Antibody design against ribonuclease P protein component

The target is the ribonuclease P protein component from Nitrosomonadales.

Target sequence: MVQTFPRRYRISRREGFSQILKTRAQTTSWFAIHWEDGKAGHARLGVTVSKRVVPTAVGRNRIKRLIREQFRAISRHGLSRDIVVRLRKQPGKTERLEAGKVLTDAFKRILAVNE

Starting antibody Fv, numbered sequentially along each chain: VH: QVQLPESGPRLVKPSETLSLTCSVSGESDPEIDYWITWIRQHPGKGLEWIGNILPDGLTFYSPSLKTRLTISIDTSKNQFYLRLNSATAADTAVYYCAREEIPNGNRKPGNPIFYVWGQGTTVTVSS VL: DIVMTQSPLSLPVTPGEPASISCRSSQSLLTSSGKNGLDWYLQKPGQSPQLLIYLASKRFSGVPDRFSGSGSGTYFTLKISRVEAEDVGVYYCMQFMQLPFTFGQGTKVEIK

Folding the sequences together gives this model.
Amino acid sequence: MVQTFPRRYRISRREGFSQILKTRAQTTSWFAIHWEDGKAGHARLGVTVSKRVVPTAVGRNRIKRLIREQFRAISRHGLSRDIVVRLRKQPGKTERLEAGKVLTDAFKRILAVNE
Amino acid sequence: QVQLPESGPRLVKPSETLSLTCSVSGESDPEIDYWITWIRQHPGKGLEWIGNILPDGLTFYSPSLKTRLTISIDTSKNQFYLRLNSATAADTAVYYCAREEIPNGNRKPGNPIFYVWGQGTTVTVSS
Amino acid sequence: DIVMTQSPLSLPVTPGEPASISCRSSQSLLTSSGKNGLDWYLQKPGQSPQLLIYLASKRFSGVPDRFSGSGSGTYFTLKISRVEAEDVGVYYCMQFMQLPFTFGQGTKVEIK
């Protein structure tokens, strides 16, 4: 029923978002995905999409929503890790499905979700 | 071998904009992610973090400077910019840029975190 | 803001003897993964700062093994086991756990 992204699954910029961005990344052409072990007992997510990469606020919010939806589907079964996703390059309209697969596969690896 | 020369006017009049450029040269692999950080050192005093930027444009600013501060990038020139509006004498300092490479999990374990500082440029805000 | 407090602020040393610098943070720098978000820098006279120790205890590449860092949480120490003349300068701790990143006041190390 919950279509929102509850606050307990979020990493705020104030709470250590920037510190996680200094950590190891799994990097693709579209995404850089940073992570560290967490203490929350469940996975948490931060998402950043800069104006330089996606100029419109509507576009930025849409991409953030898609990333959050994919995270929520996977994170229920995964390790307690804090993950920050940066969009490095906007996927073209024809690339969105493949970018989604790349992101899903990365979440599975980082959260150690067995298929 | 990565070099980070800072450049810009040495003298800035009060109320004008302080503008500096950090030019990144040397090993410039576009797959390597890194922070460019601006730090300043007031005369006879310690270091103050100003802000930082990633190549994709994500920025963070010191709250005390945020209302006057813009940090930006020109990817075609591999140059990073600092703009501080409404300069005052309190902005007189040596300004450094520094590069910190982000470890990449797609590479072998043990890849070093590089932390290279530019030589610094002195900016004086005076009439 | 996290306040970083160094002690001492001035440290005259005799070459060959040990030296110790402390850094205290107003909040814990310990991450959930057990790492501490604290670096040590040295600024030699007339030079830019250089990284010595990262994550509280790890020596940066090329840093002599006479330098060591320790501590966790809110209290950290940089030690020099045998001070050399080239070690003079100002030492800074810096936290990167929380924005804004903040430095200690500096410890000026000088030869007596």

All structures and outcomes here come from computed predictions of the interface, not from measurements of affinity.

The first step changes heavy G to N at position 105, in CDR-H3, and light S to L at position 33, in CDR-L1. The glycine forms a backbone hydrogen bond with target A25, while the serine hydrogen-bonds to target E36 and lies against D37. The prediction is about level, so the starting design remains the incumbent. Heavy N105 keeps the backbone bond and adds contact with target R24 and Q26, but light L33 has no steady partner and light S32 loses target K39. Gains and losses may cancel.

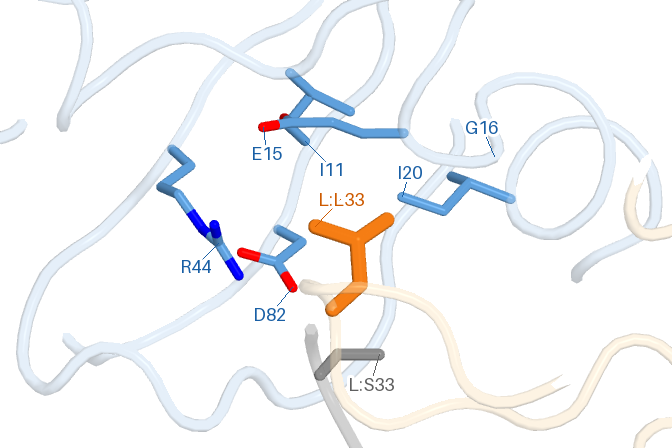
Light S to L at position 33, with the old binder overlaid on the new pose, shows the old side chain in gray, the new in orange and target residues including E15, I20 and R44 in blue. Each close-up shows one of several predicted models, with close polar atoms joined by dashes; the description keeps to bonds found in a majority of the models.

The next step pairs heavy G to T at position 57, in CDR-H2, with light F to L at position 101, in CDR-L3. The glycine grazes target S50 and R52, and the phenylalanine rests against target K22. The variant comes out behind in the prediction and has no reliable placement. Threonine may strain a loop suited to glycine, or leucine may fit K22 less well.

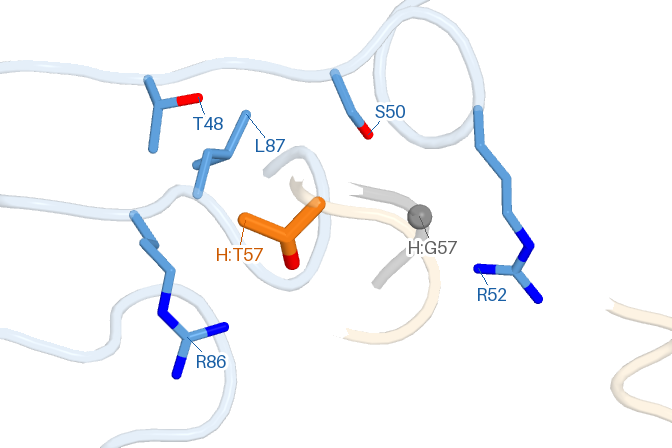
Heavy G to T at position 57 is overlaid on the earlier pose near target S50 and R52.

Heavy I to Q at position 102 replaces a CDR-H3 side chain that sits against H34 on a target strand. This change is predicted to impair binding, and the pose becomes uncertain. A branched, nonpolar group probably covers the histidine ring better than a flexible amide that needs hydrogen-bond partners.

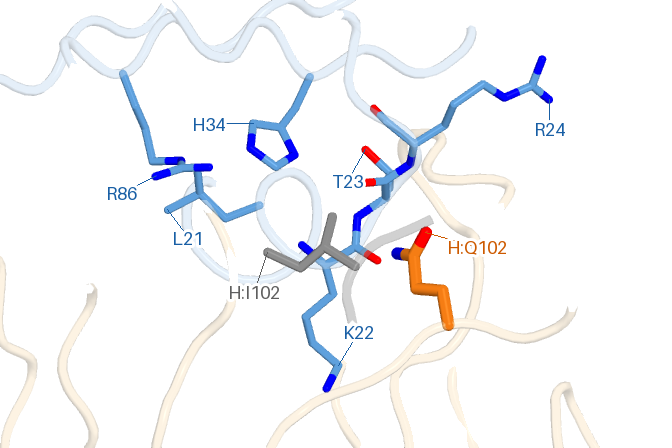
Heavy I to Q at position 102 is overlaid on the earlier pose near target L21, H34 and R86.

Two CDR-L1 changes follow: light S to V at position 33 and K to Y at position 35. The serine hydrogen-bonds to target E36, which the lysine only brushes. The pair is inferior by the score and yields no dependable pose. Removing a small hydroxyl and a positive charge may leave the loop poorly matched to acidic target E36 and D37.

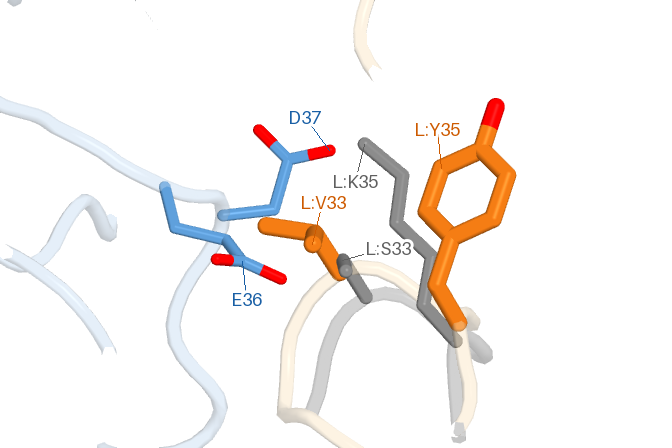
Light S to V at position 33 and K to Y at position 35 are overlaid on the earlier pose beside target E36 and D37.

Another step combines heavy L to I at position 58, in CDR-H2, with heavy E to Q at position 100, in CDR-H3. The leucine contacts target T48, and the glutamate forms a salt bridge with target K22. The modelled interaction gets weaker, with no settled pose. Glutamine cannot supply the charge that pairs with K22, although isoleucine's different branching could also be responsible.

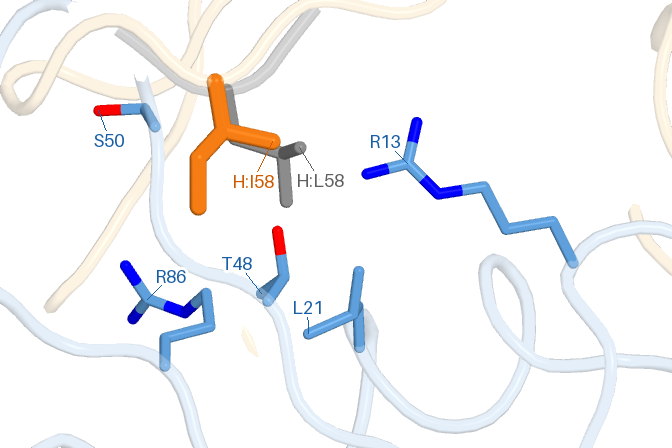
Heavy L to I at position 58 is overlaid on the earlier pose near target L21, T48 and S50.

In CDR-H2, heavy T to I at position 59 accompanies F to K at position 60. The threonine has only glancing contact with target R13, whereas the phenylalanine nestles among target R13, F17, S18 and L21. The variant comes out behind in the prediction and cannot be placed with confidence. Lysine would put a positive charge on a partly nonpolar patch beside an arginine, a plausible cause that this pair does not isolate.

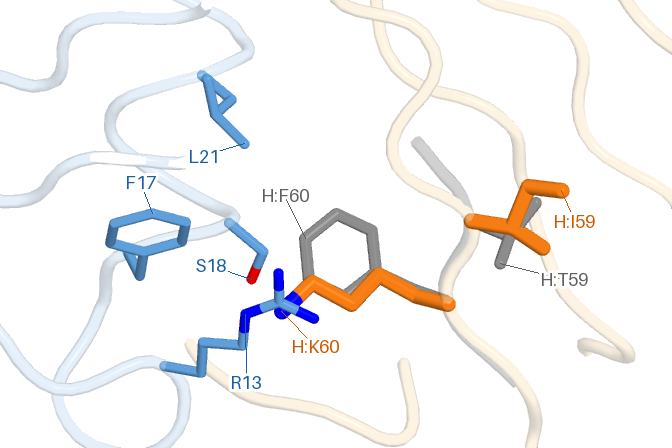
Heavy T to I at position 59 and F to K at position 60 are overlaid on the earlier pose by target R13, F17, S18 and L21.

Next come heavy D to T at position 33, in CDR-H1, and light F to Y at position 96, in CDR-L3. The aspartate forms a salt bridge with target R86, and the phenylalanine lies along target K22. Together they are predicted to impair binding, and no trustworthy pose emerges. Losing the charge opposite R86 may matter, as may crowding from the added tyrosine hydroxyl.

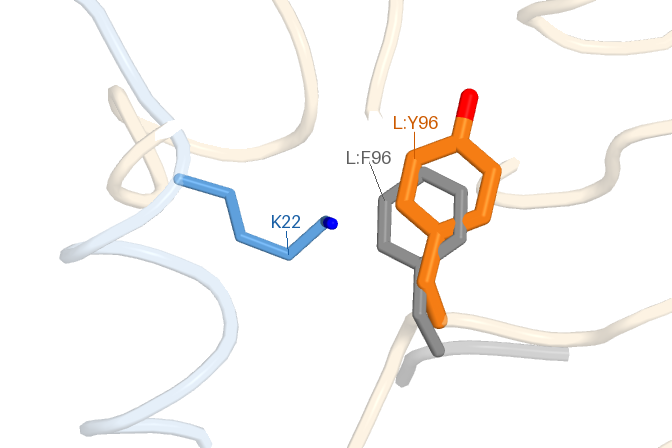
Light F to Y at position 96 is overlaid on the earlier pose beside target K22.

Light S to V at position 33 returns, now with light F to L at position 96. The old residues contact target E36 and D37, and target K22, respectively. The score is essentially unchanged, and the starting design stays. Light V33 touches both acidic residues without the hydrogen bond, and light L96 still meets K22. Neither the hydroxyl nor the ring seems essential, which casts suspicion on the light position 35 tyrosine that accompanied this valine earlier.

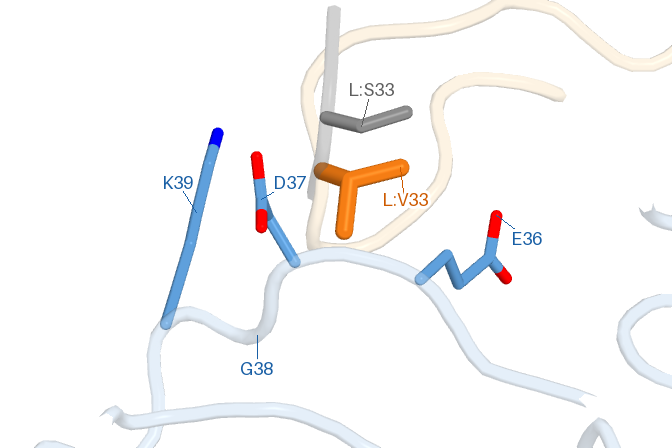
Light S to V at position 33 appears beside target E36 and D37.

Heavy D to E at position 56 lengthens a CDR-H2 residue that has a salt bridge with target R86 and a backbone hydrogen bond to target S50. The modelled interaction gets much stronger, and this variant becomes the incumbent. Heavy E56 keeps both interactions and also reaches target V53, while heavy E31 gains a salt bridge with target R88. The extra methylene probably preserves the charge pairing while letting the neighboring loops settle more favorably against this basic surface.

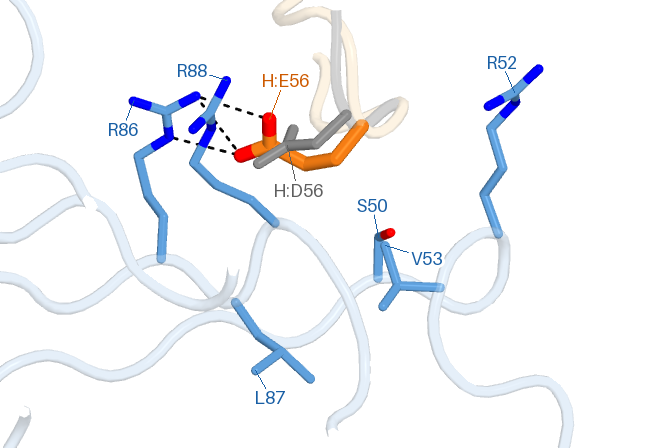
Heavy D to E at position 56 is shown with target S50, V53, R86 and R88.

On that background, light S to Y at position 32 alters a CDR-L1 residue that hydrogen-bonds to the backbone of target D37 and touches target K39. The prediction is about the same, and the change is not kept. Tyrosine retains the K39 contact but loses the hydrogen bond, while heavy E56 gains packing against target R86. This site apparently has room for a ring without rewarding it.

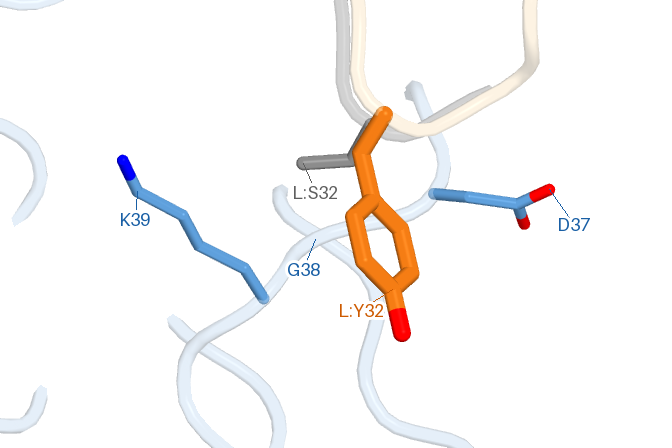
Light S to Y at position 32 sits near target D37, G38 and K39.

Heavy D to E at position 33 is then combined with heavy P to S at position 103, in CDR-H3. The aspartate pairs with target R86, and the proline shares a backbone hydrogen bond with target A25. This variant is far inferior by the score, and its pose is unreliable. A longer acid may fit poorly here despite keeping its charge, or serine may loosen a loop that proline holds in register.

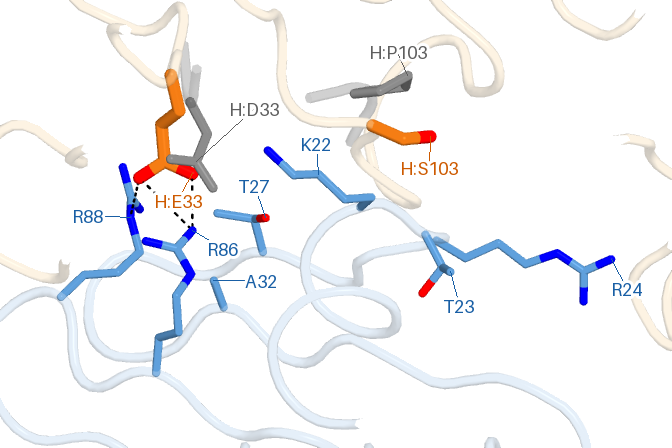
Heavy D to E at position 33 and P to S at position 103 are shown with target residues including R24, R86 and R88.

Heavy P to T at position 55 changes a CDR-H2 residue that only skims target R52 and R86. It comes out far behind in the prediction, with no convincing placement. Such light contacts do not explain the loss. Proline more likely shapes the loop that presents heavy L54 and E56 to R86.

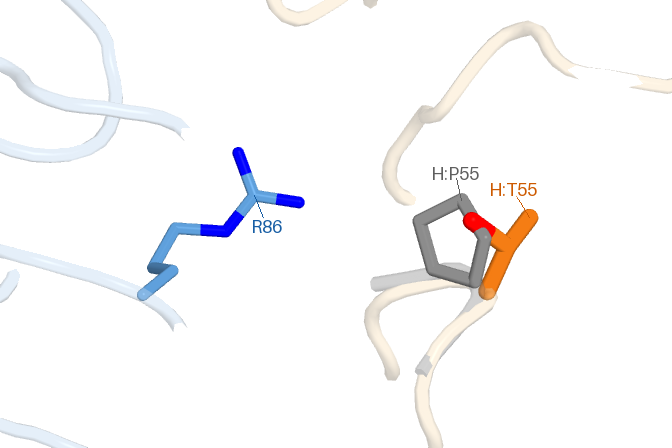
Heavy P to T at position 55 is overlaid on the earlier pose near target R86.

Light F to Y at position 101 adds a hydroxyl to the ring lying against target K22. The change is predicted to impair binding. Tyrosine keeps that contact and adds a hydrogen bond to K22, but heavy E31 loses its salt bridge with target R88, and light S33 loses its bond to target E36 and contact with D37. Accommodating the hydroxyl may shift the antibody enough to outweigh the local gain.

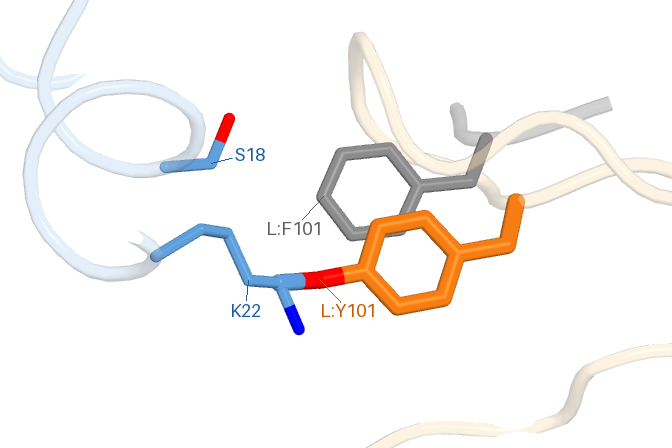
Light F to Y at position 101 appears with target S18 and K22.

The following step joins heavy P to K at position 112, in CDR-H3, with light S to N at position 32. The proline has no steady target contact, while the serine bonds to the backbone of target D37 and touches K39. The pair is superior by the score, and both changes enter the incumbent. Light N32 keeps those interactions and adds packing against D37, whereas heavy K112 has no consistent partner. The amide may fit more closely, but an indirect effect of the lysine on its loop remains possible.

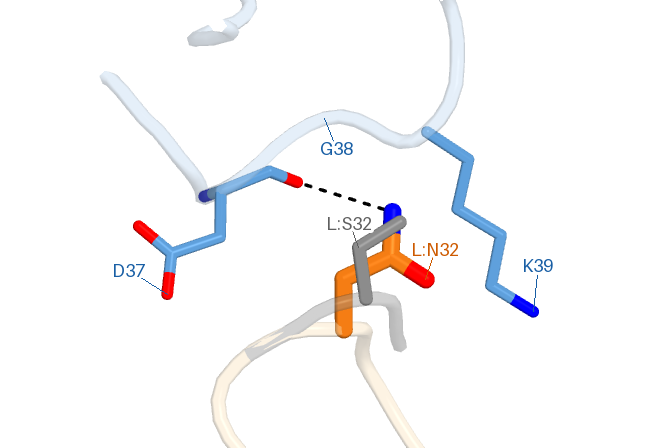
Light S to N at position 32 is shown beside target D37, G38 and K39.

Heavy D to R at position 33 and L to G at position 54, in CDR-H2, both alter partners of target R86, one a salt bridge and the other a nonpolar contact. The modelled interaction gets much weaker, and the pose is left unresolved. Arginine would face a like charge while glycine removes the side chain supporting R86, so either could contribute.

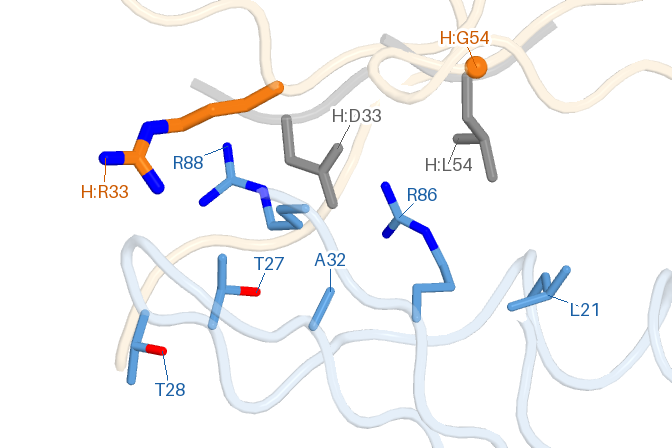
Heavy D to R at position 33 and L to G at position 54 are overlaid on the earlier pose near target R86 and R88.

Heavy G to V at position 105 comes with light F to E at position 101. The glycine has its backbone bond to target A25, and in this incumbent the phenylalanine rests on target S18. The pair is predicted to improve binding, and both changes are carried forward. Heavy V105 keeps the bond and packs against target R24, A25, Q26 and W35. Light E101 forms a salt bridge with target K22, although light K35 now lies near the like charge of target R24. Fuller packing and the new charge pair are both plausible gains, and their shares cannot be separated.

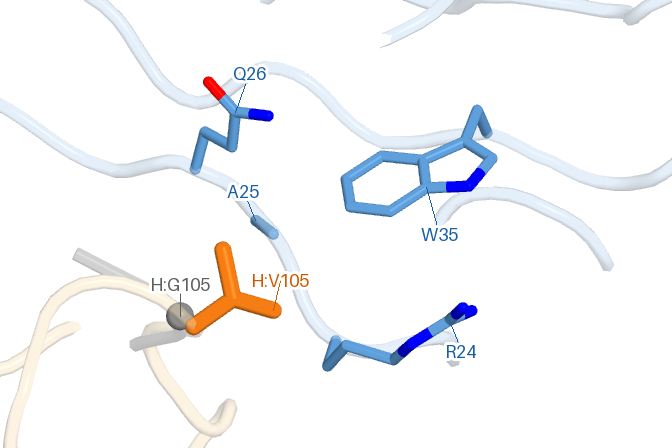
Heavy G to V at position 105 is shown with target R24, A25, Q26 and W35.

Heavy E to W at position 31, in CDR-H1, is paired with heavy L to V at position 58. The glutamate touches target S29 and holds target R88 through a salt bridge and a backbone hydrogen bond, while the leucine contacts target T48. The variant comes out far behind in the prediction. Heavy W31 finds no steady partner, whereas heavy V58 keeps T48 and adds target S50. Other contacts rearrange: heavy I73 loses target R52, heavy F60 trades target S18 for F17, and light D1 gains a salt bridge with target R14. Losing the hold on R88 is a likely cause, though the valine may share the blame.

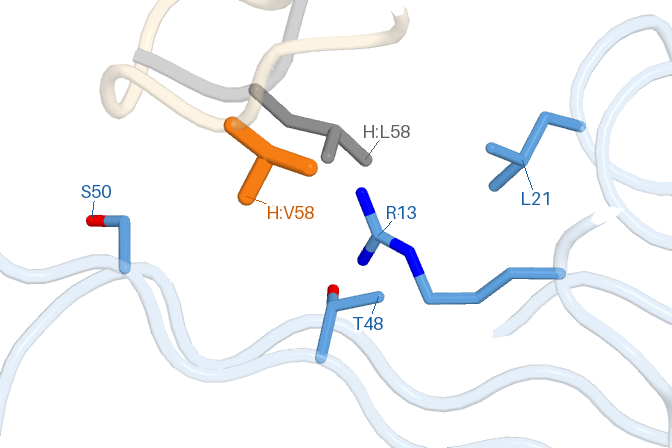
Heavy L to V at position 58 appears with target L21, T48 and S50.

The best design is therefore the standing incumbent, which has a confident predicted interface and is far superior to the start by the score. It carries heavy E56, V105 and K112, and light N32 and E101.

Final sequence: VH: QVQLPESGPRLVKPSETLSLTCSVSGESDPEIDYWITWIRQHPGKGLEWIGNILPEGLTFYSPSLKTRLTISIDTSKNQFYLRLNSATAADTAVYYCAREEIPNVNRKPGNKIFYVWGQGTTVTVSS VL: DIVMTQSPLSLPVTPGEPASISCRSSQSLLTNSGKNGLDWYLQKPGQSPQLLIYLASKRFSGVPDRFSGSGSGTYFTLKISRVEAEDVGVYYCMQFMQLPETFGQGTKVEIK

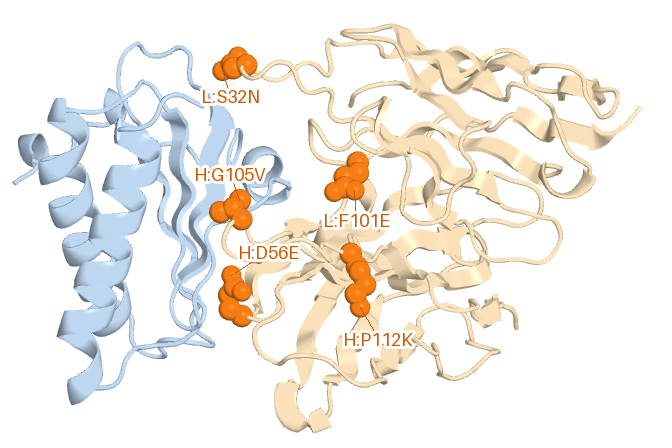
The final complex shows the target in pale blue, the binder in pale orange and side chains that differ from the start as orange spheres.

The predictions favor acidic side chains facing this target's basic residues: heavy D33 and E56 at target R86, heavy E31 at target R88, and heavy E100 with light E101 at target K22. Length matters as well as charge. Glutamate at heavy position 56 gives the clearest gain, while every replacement of heavy D33, glutamate included, appears in a losing pair.

Around those charges, the models favor nonpolar packing: heavy W35 and F60 on the target helix bearing L21, heavy L54 on target R86, heavy L58 on target T48 and heavy I102 on target H34. Heavy P103 and V105 bond through their backbones to target A25, with the compact valine filling the space beside it. Polar light N32 and S33 suit target E36 and D37, although these positions tolerate some substitution, as does light position 96.

The predictions argue against threonine in place of heavy P55, glutamine in place of heavy I102 and tyrosine at light position 101. With less certainty, since the evidence comes from paired changes, they also argue against removing the acids opposite target K22, R86 and R88 or placing positive charges against the target's arginines.